The target is the competence protein ComFB from Cyanobacteriota, possibly a single domain of it.

Target sequence: MEPLIYRNAIEPIVAQEVERQLEKLSPKLVSYINPAQVIAYALNRLPTLYATSEEGWKKQQEKANTELAKEITTAVKWGLNVVLQDPFKSSTPLKLQEQTGDKYERRNTSDRRYNFREHL

Starting minibinder: MRRMSRRERIAFLIRMLREMAREAKEFIRVLEEQIRTTEDPELAEILREVAEFFYEFVEELEELIRELERALRS

Here is the predicted structure of the unmutated complex.
């Protein structure tokens, strides 16, 4: 049985925006942030733009880059706010599967995430 | 089911943003206390950067609230 292929075209744009905002922070602070958590938070607050064709993918990405640019920037910044307050330092990461539509590559993120709420 | 009017949606969003800003301001106060009391200077530097992030976040939320409040008056 051939796999069904469908992807949310906004995901790589959100991942790029997360990387862009993390680059503004010191490397020391970034080492405490799991970017997958920021990406997931932002995606859950943004519309889904699924596509099944190359033409649909490009159209949906153009929509995201033109019509949703401010919403994406805001959702990522709010995700950073949540993650920096997030008490879930020891959560188990999802496992990569061969047939998932997207891969997340680790970019030297640290497991030494600091939970600022735990010092209250 | 009745759909919310534009004015009702704006008012709800303002309420949500005010709550987010209040929570962020409280978190800033916690960070500032930890900065004052910690004996670890490396931690204090990280906490200061986090506090700066939240100061900017609060300012952005308050600006958006002001924009939405103007929209209700028009």
């Amino acid at each position: 049985m051939e796999p069904l292929i469908y992807r949310n075209a906004i995901e790589p744009i959100v991942a790029q925006e997360v990387e862009r905002q993390l680059e503004k922070l010191s490397p020391k602070l970034v080492s405490y942030i799991n970017p997958a958590q920021v990406i997931a938070y932002a995606l859950n607050r943004l519309p889904t733009l699924y596509a099944t064709s190359e033409e649909g993918w490009k159209k949906q990405q153009e929509k995201a880059n033109t019509e949703l640019a401010k919403e994406i920037t805001t959702a990522v910044k709010w995700g950073l706010n949540v993650v920096l307050q997030d008490p879930f330092k020891s959560s188990t990461p999802l496992k990569l599967q061969e047939q998932t539509g997207d891969k997340y590559e680790r970019r030297n993120t640290s497991d030494r995430r600091y939970n600022f709420r735990e010092h209250l | 089911m009745r759909r919310m009017s534009r004015r009702e949606r704006i008012a709800f969003l303002i309420r949500m943003l005010r709550e987010m800003a209040r929570e962020a301001k409280e978190f800033i106060r916690v960070l500032e206390e930890q900065i004052r009391t910690t004996e670890d200077p490396e931690l204090a530097e990280i906490l200061r950067e986090v506090a700066e992030f939240f100061y900017e976040f609060v300012e952005e939320l308050e600006e958006l609230i002001r924009e939405l409040e103007r929209a209700l008056r028009s």

All structures and effects on binding described here come from computational prediction, not measurement.

The 74-residue binder meets the target with two helices. From its first helix, L17 and M20 rest on target W78, while F27 reaches target Q85 and F116. Along the second, I46 and V50 cover the target's K28, L29 and Y32 patch, and F53, F54 and F57 line the target helix running from K77 to Q85. Binder E42 and E60 form salt bridges with target K28 and K77, and binder E49 hydrogen-bonds to target S26.

## Mutant 1: F53W and F57N

The predicted effect of F53W with F57N is neutral. The larger W53 keeps target L80, N81 and L84 and trades K77 for L25. N57 only grazes target K77, giving up the old ring's contacts with W78 and N81. The binder shifts, and its L61 also leaves W78. Gains and losses may cancel, and the starting design stays.

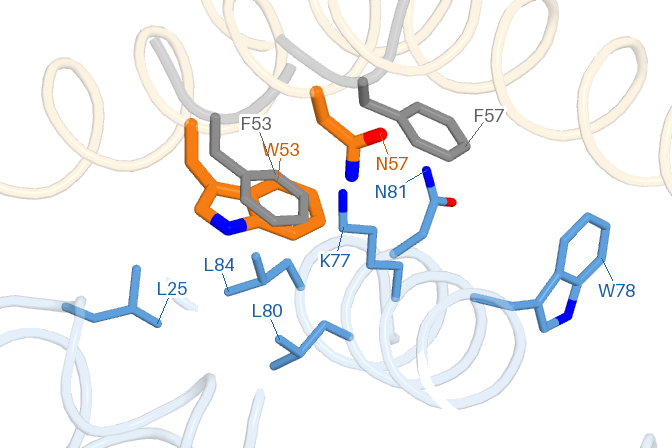
F53W and F57N near target L25, K77, W78, L80, N81 and L84, with old side chains gray, new ones orange and target residues blue. Each close-up shows one of several predicted models, with close polar atoms joined by dashes; the text follows the consensus of the predictions, so the two can differ.

## Mutant 2: F27V and L47A

Relative to the starting design, F27V with L47A is predicted to bind worse. Both original residues touch target F116, and F27 also meets Q85. Shrinking them together plausibly removes hydrophobic cover, but the mutant has no reliable placement to confirm this.

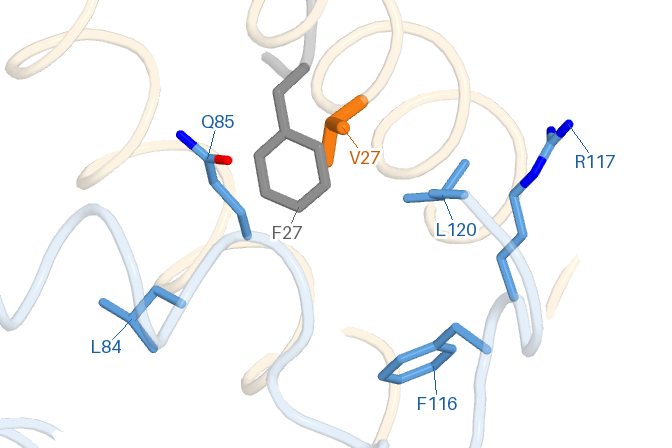
F27V beside target L84, Q85 and F116.

## Mutant 3: E49I and V50E

Incorporating E49I and V50E is expected to reduce affinity. Isoleucine cannot make E49's side-chain hydrogen bonds to target S26, and glutamate puts a charge where V50 meets the nonpolar target L29. Either could matter, and the new contacts are too uncertain to read.

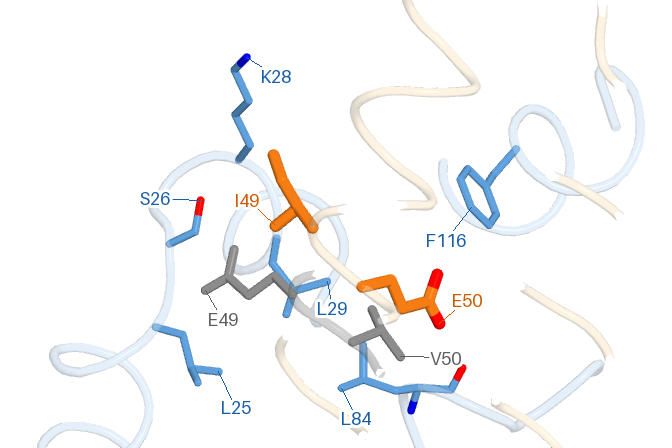
E49I and V50E near target S26, K28, L29 and L84.

## Mutant 4: L47Y and F54Y

Taken together, L47Y and F54Y appear to disfavor predicted binding strongly. L47 originally lies against target F116, and F54 against N81, L84 and Q85. The tyrosines add bulk and hydroxyl groups, but without a dependable model of the complex, neither can be singled out.

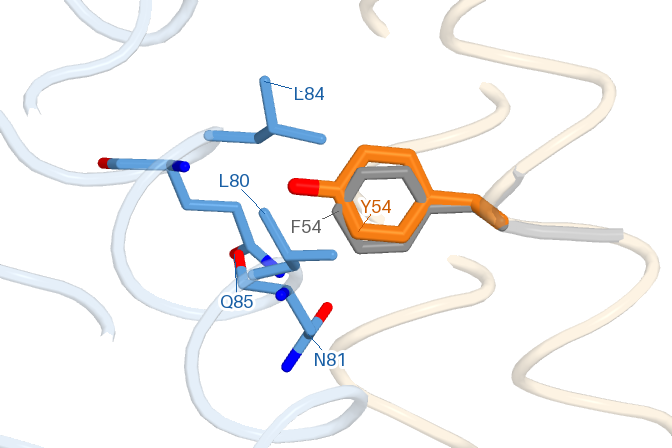
F54Y near target N81, L84 and Q85, with the mutant overlaid on the earlier design's pose.

## Mutant 5: F57V and L61V

Following F57V and L61V, the target is predicted to be bound less well. Both original side chains lean on target W78. Valine is shorter and less suited to a helix, so it may fail to reach that ring, although the binder's position is unresolved.

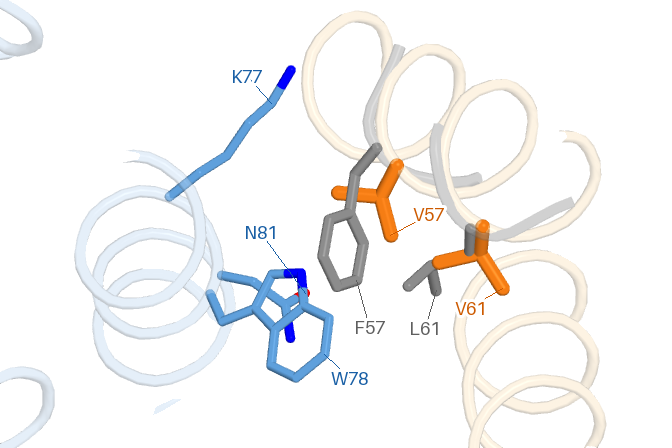
F57V and L61V near target K77, W78 and N81, superimposed on the earlier design's pose.

## Mutant 6: A44K and F54N

The computed effect of A44K with F54N is neutral. Position 44 has no consistent target contact before or after. N54 merely brushes target N81 and Q85, while binder F27 picks up L84, which F54 had covered. An aromatic ring at 54 thus seems dispensable. The starting design is kept.

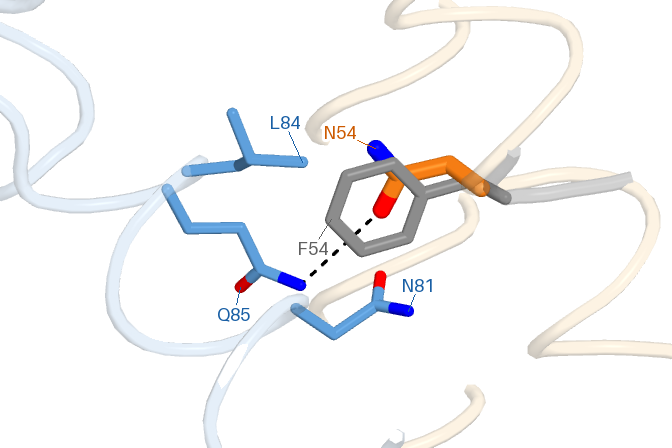
F54N beside target N81, L84 and Q85.

## Mutant 7: L13K and F54K

Relative to the starting design, L13K with F54K is predicted to bind far better. Position 13 makes no lasting target contact with either side chain. K54 still lies against target L84, and now hydrogen-bonds to Q85 and to N81, including its backbone. Lysine offers a greasy stem and a polar tip, which seems to suit this mixed surface, though its contribution is not separated from K13's. Both mutations are carried forward.

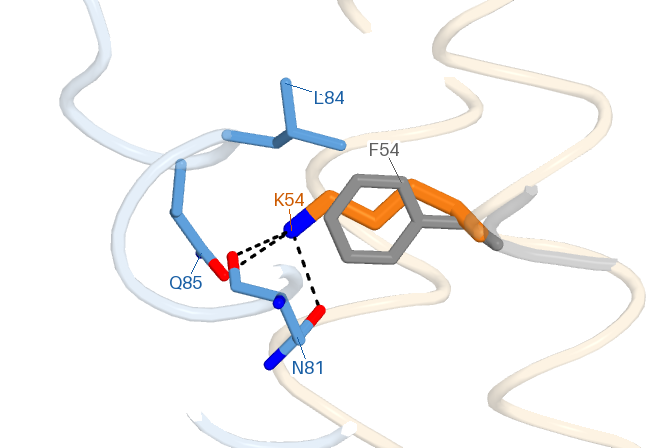
F54K with target N81, L84 and Q85.

## Mutant 8: I46E and L61G

Incorporating I46E and L61G is predicted to reduce affinity sharply. E46 keeps target K28 but loses Y32, and G61 has no side chain to offer W78. The binder moves, and its E56 loses a salt bridge to target K77. Lost nonpolar contact and glycine's tendency to loosen helices are both plausible causes.

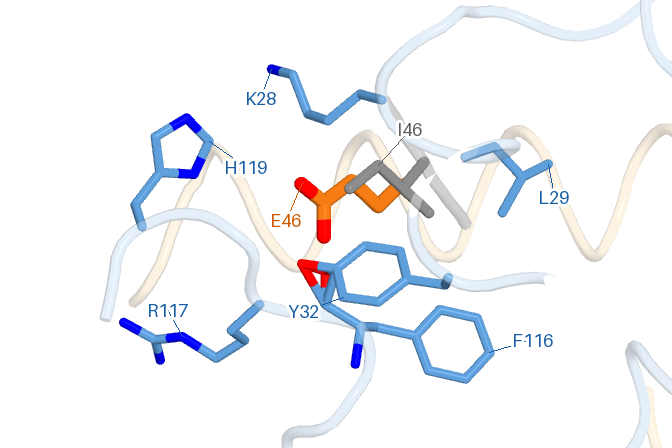
I46E near target K28, L29 and Y32.

## Mutant 9: F27Q and V50I

As a pair, F27Q and V50I appear to favor binding in the modelled complex. Their partners are unchanged: target Q85 for position 27, and L29 and L84 for position 50. Glutamine may better match the polar Q85, and isoleucine may fill the space by the leucines more fully. Although binder K54 loses its L84 contact and Q85 hydrogen bond, this becomes the best design so far.

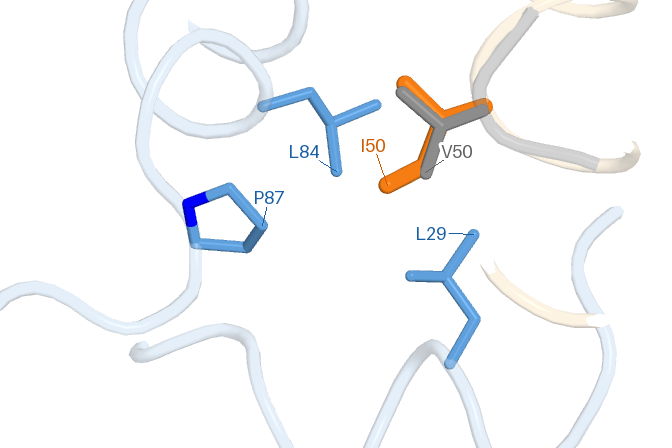
V50I with target L29, L84 and P87.

## Mutant 10: L47Y

Following L47Y, the target is expected to be bound about as well as by the best design so far. L47 by now has no stable target contact, and Y47 reaches target F88 without evident benefit, so it is not kept. This tolerance hints that F54Y was the trouble in mutant 4, though the surrounding sequence has changed.

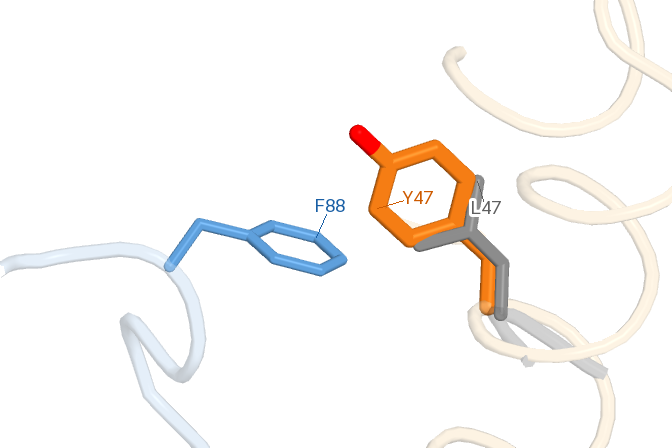
L47Y beside target F88.

## Mutant 11: L43E

The modelled effect of L43E is detrimental. Both side chains touch target F88, but a carboxylate is a poorer partner for an aromatic face, which may explain the result. Binder I46, I50 and E60 gain contacts, while M16 and L17 lose theirs with target W78.

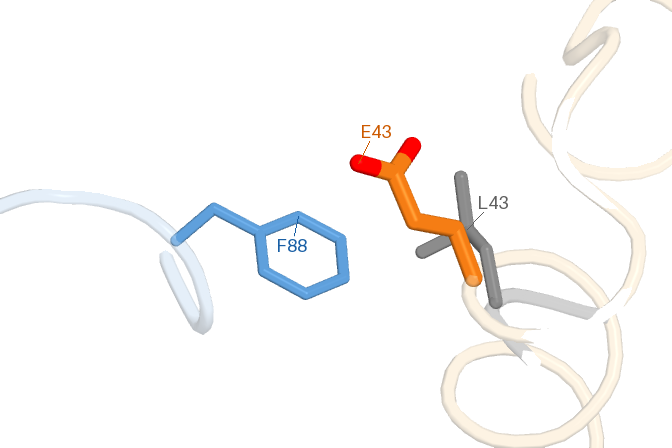
L43E beside target F88.

## Mutant 12: L17H and E60D

Relative to the best design so far, L17H with E60D is predicted to bind about the same. The shorter D60 preserves the salt bridge to target K77. H17 leaves target W78 and barely reaches T74, and binder M16 also loses W78, so those contacts seem expendable. Neither mutation is retained.

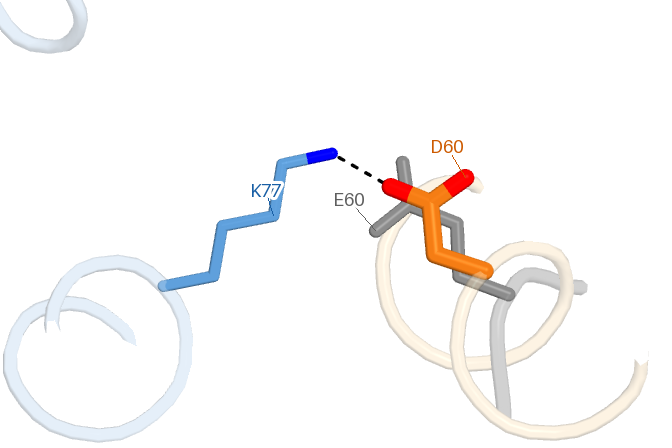
E60D with target K77.

## Mutant 13: A24L

Incorporating A24L is expected to boost affinity. Alanine makes no steady contact, whereas leucine reaches target W78, taking over from binder M16 and L17. The binder settles differently: F12 meets target H119, M16 meets Y114, and K13 forms a salt bridge with E71, while K54 loses its hydrogen bond to the N81 backbone. The gain probably reflects both the new contact and this repositioning. A24L is carried forward.

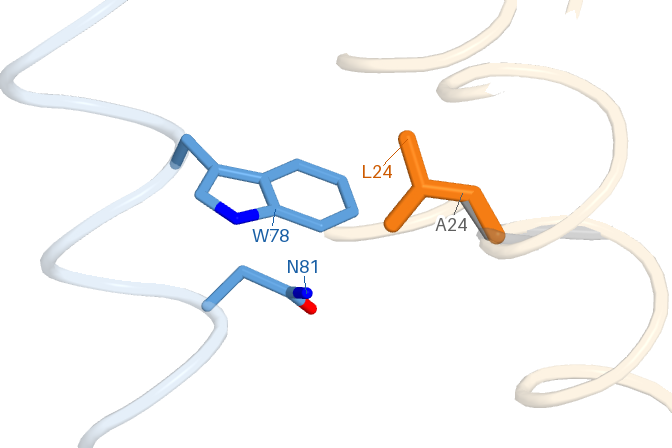
A24L near target W78 and N81, with the old binder overlaid on the new pose.

## Mutant 14: F57M

Taken on its own, F57M is predicted to disfavor binding. Methionine keeps target K77 and W78 but swaps T74 for N81. The binder shifts and loses the newly gained contacts with target H119, Y114 and E71. The rigid ring may help hold this particular arrangement, since replacing it alongside F53W was tolerated in the starting design.

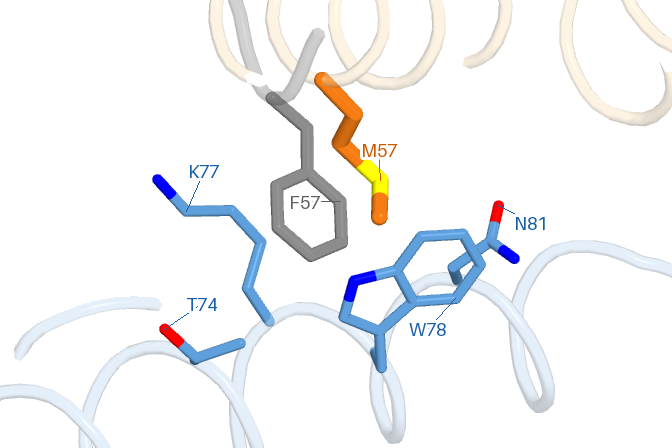
F57M near target T74, K77, W78 and N81.

## Mutant 15: L24F and I46M

Following L24F and I46M, the target is predicted to be bound far worse than by the best design so far. F24 touches target N81 as well as W78, and M46 keeps Y32 but exchanges K28 for L29 and F88. Again the binder moves and its first helix loses target H119, Y114 and E71. Extra local contacts seem not to make up for this, though either mutation could be responsible.

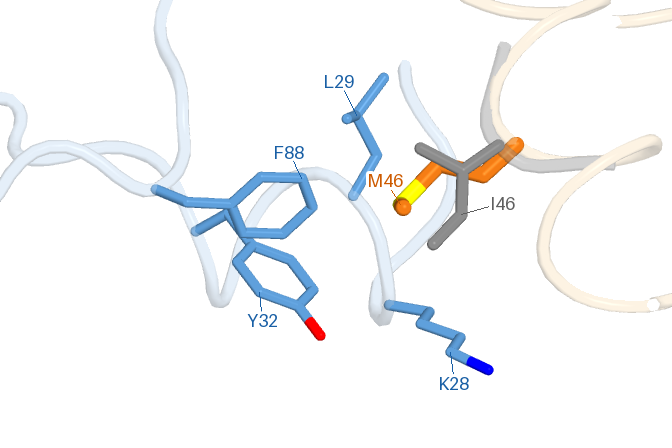
I46M near target K28, L29, Y32 and F88.

## Mutant 16: I46Y and E49L

The predicted effect of I46Y with E49L is neutral. Y46 adds target L29 to K28 and Y32. L49 lies against target S26, K28 and L29 but gives up the S26 hydrogen bonds, and binder E42 loses its salt bridge to K28. Added packing may offset the lost polar interactions. The pair is not kept.

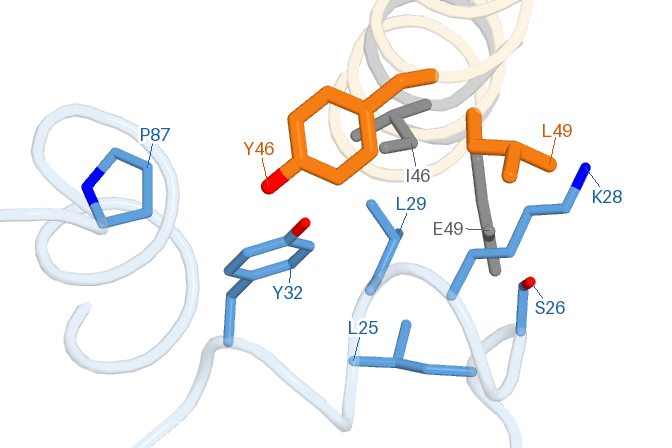
I46Y and E49L near target S26, K28, L29 and Y32.

## What the target favors

The best design overall is mutant 13, carrying L13K, A24L, F27Q, V50I and F54K. It has a confidently modelled interface and is predicted to bind far better than the start.

Final sequence: MRRMSRRERIAFKIRMLREMARELKEQIRVLEEQIRTTEDPELAEILREIAEFKYEFVEELEELIRELERALRS

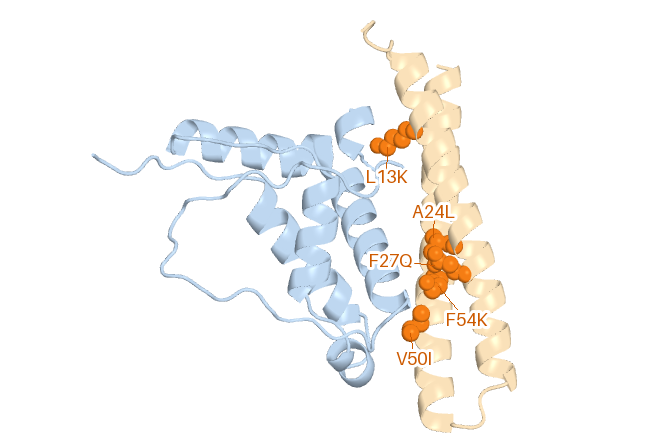
The final complex, with the target pale blue, the binder pale orange and side chains that differ from the start as orange spheres.

The predictions favor nonpolar cover around target W78, with leucine at binder position 24 and phenylalanine at 57, supported by M20. They also favor hydrophobic side chains at binder 43, 46, 50 and 53, facing the target's L29, Y32, L80, L84 and F88. Target N81 and Q85 appear to suit long polar partners, here binder Q27 and K54, although each arrived with a second mutation.

Around this core, binder E42, E60 and E67 pair with target K28, K77 and K70, and binder K13 and E23 with target E71 and R113. Binder positions 17, 47 and 49 seem more forgiving.

The predictions argue against glutamate at binder 43 and, less directly, at 46 and 50. They also discourage shrinking neighboring hydrophobic residues together, and changes that pull the first helix away from target E71, Y114 and H119.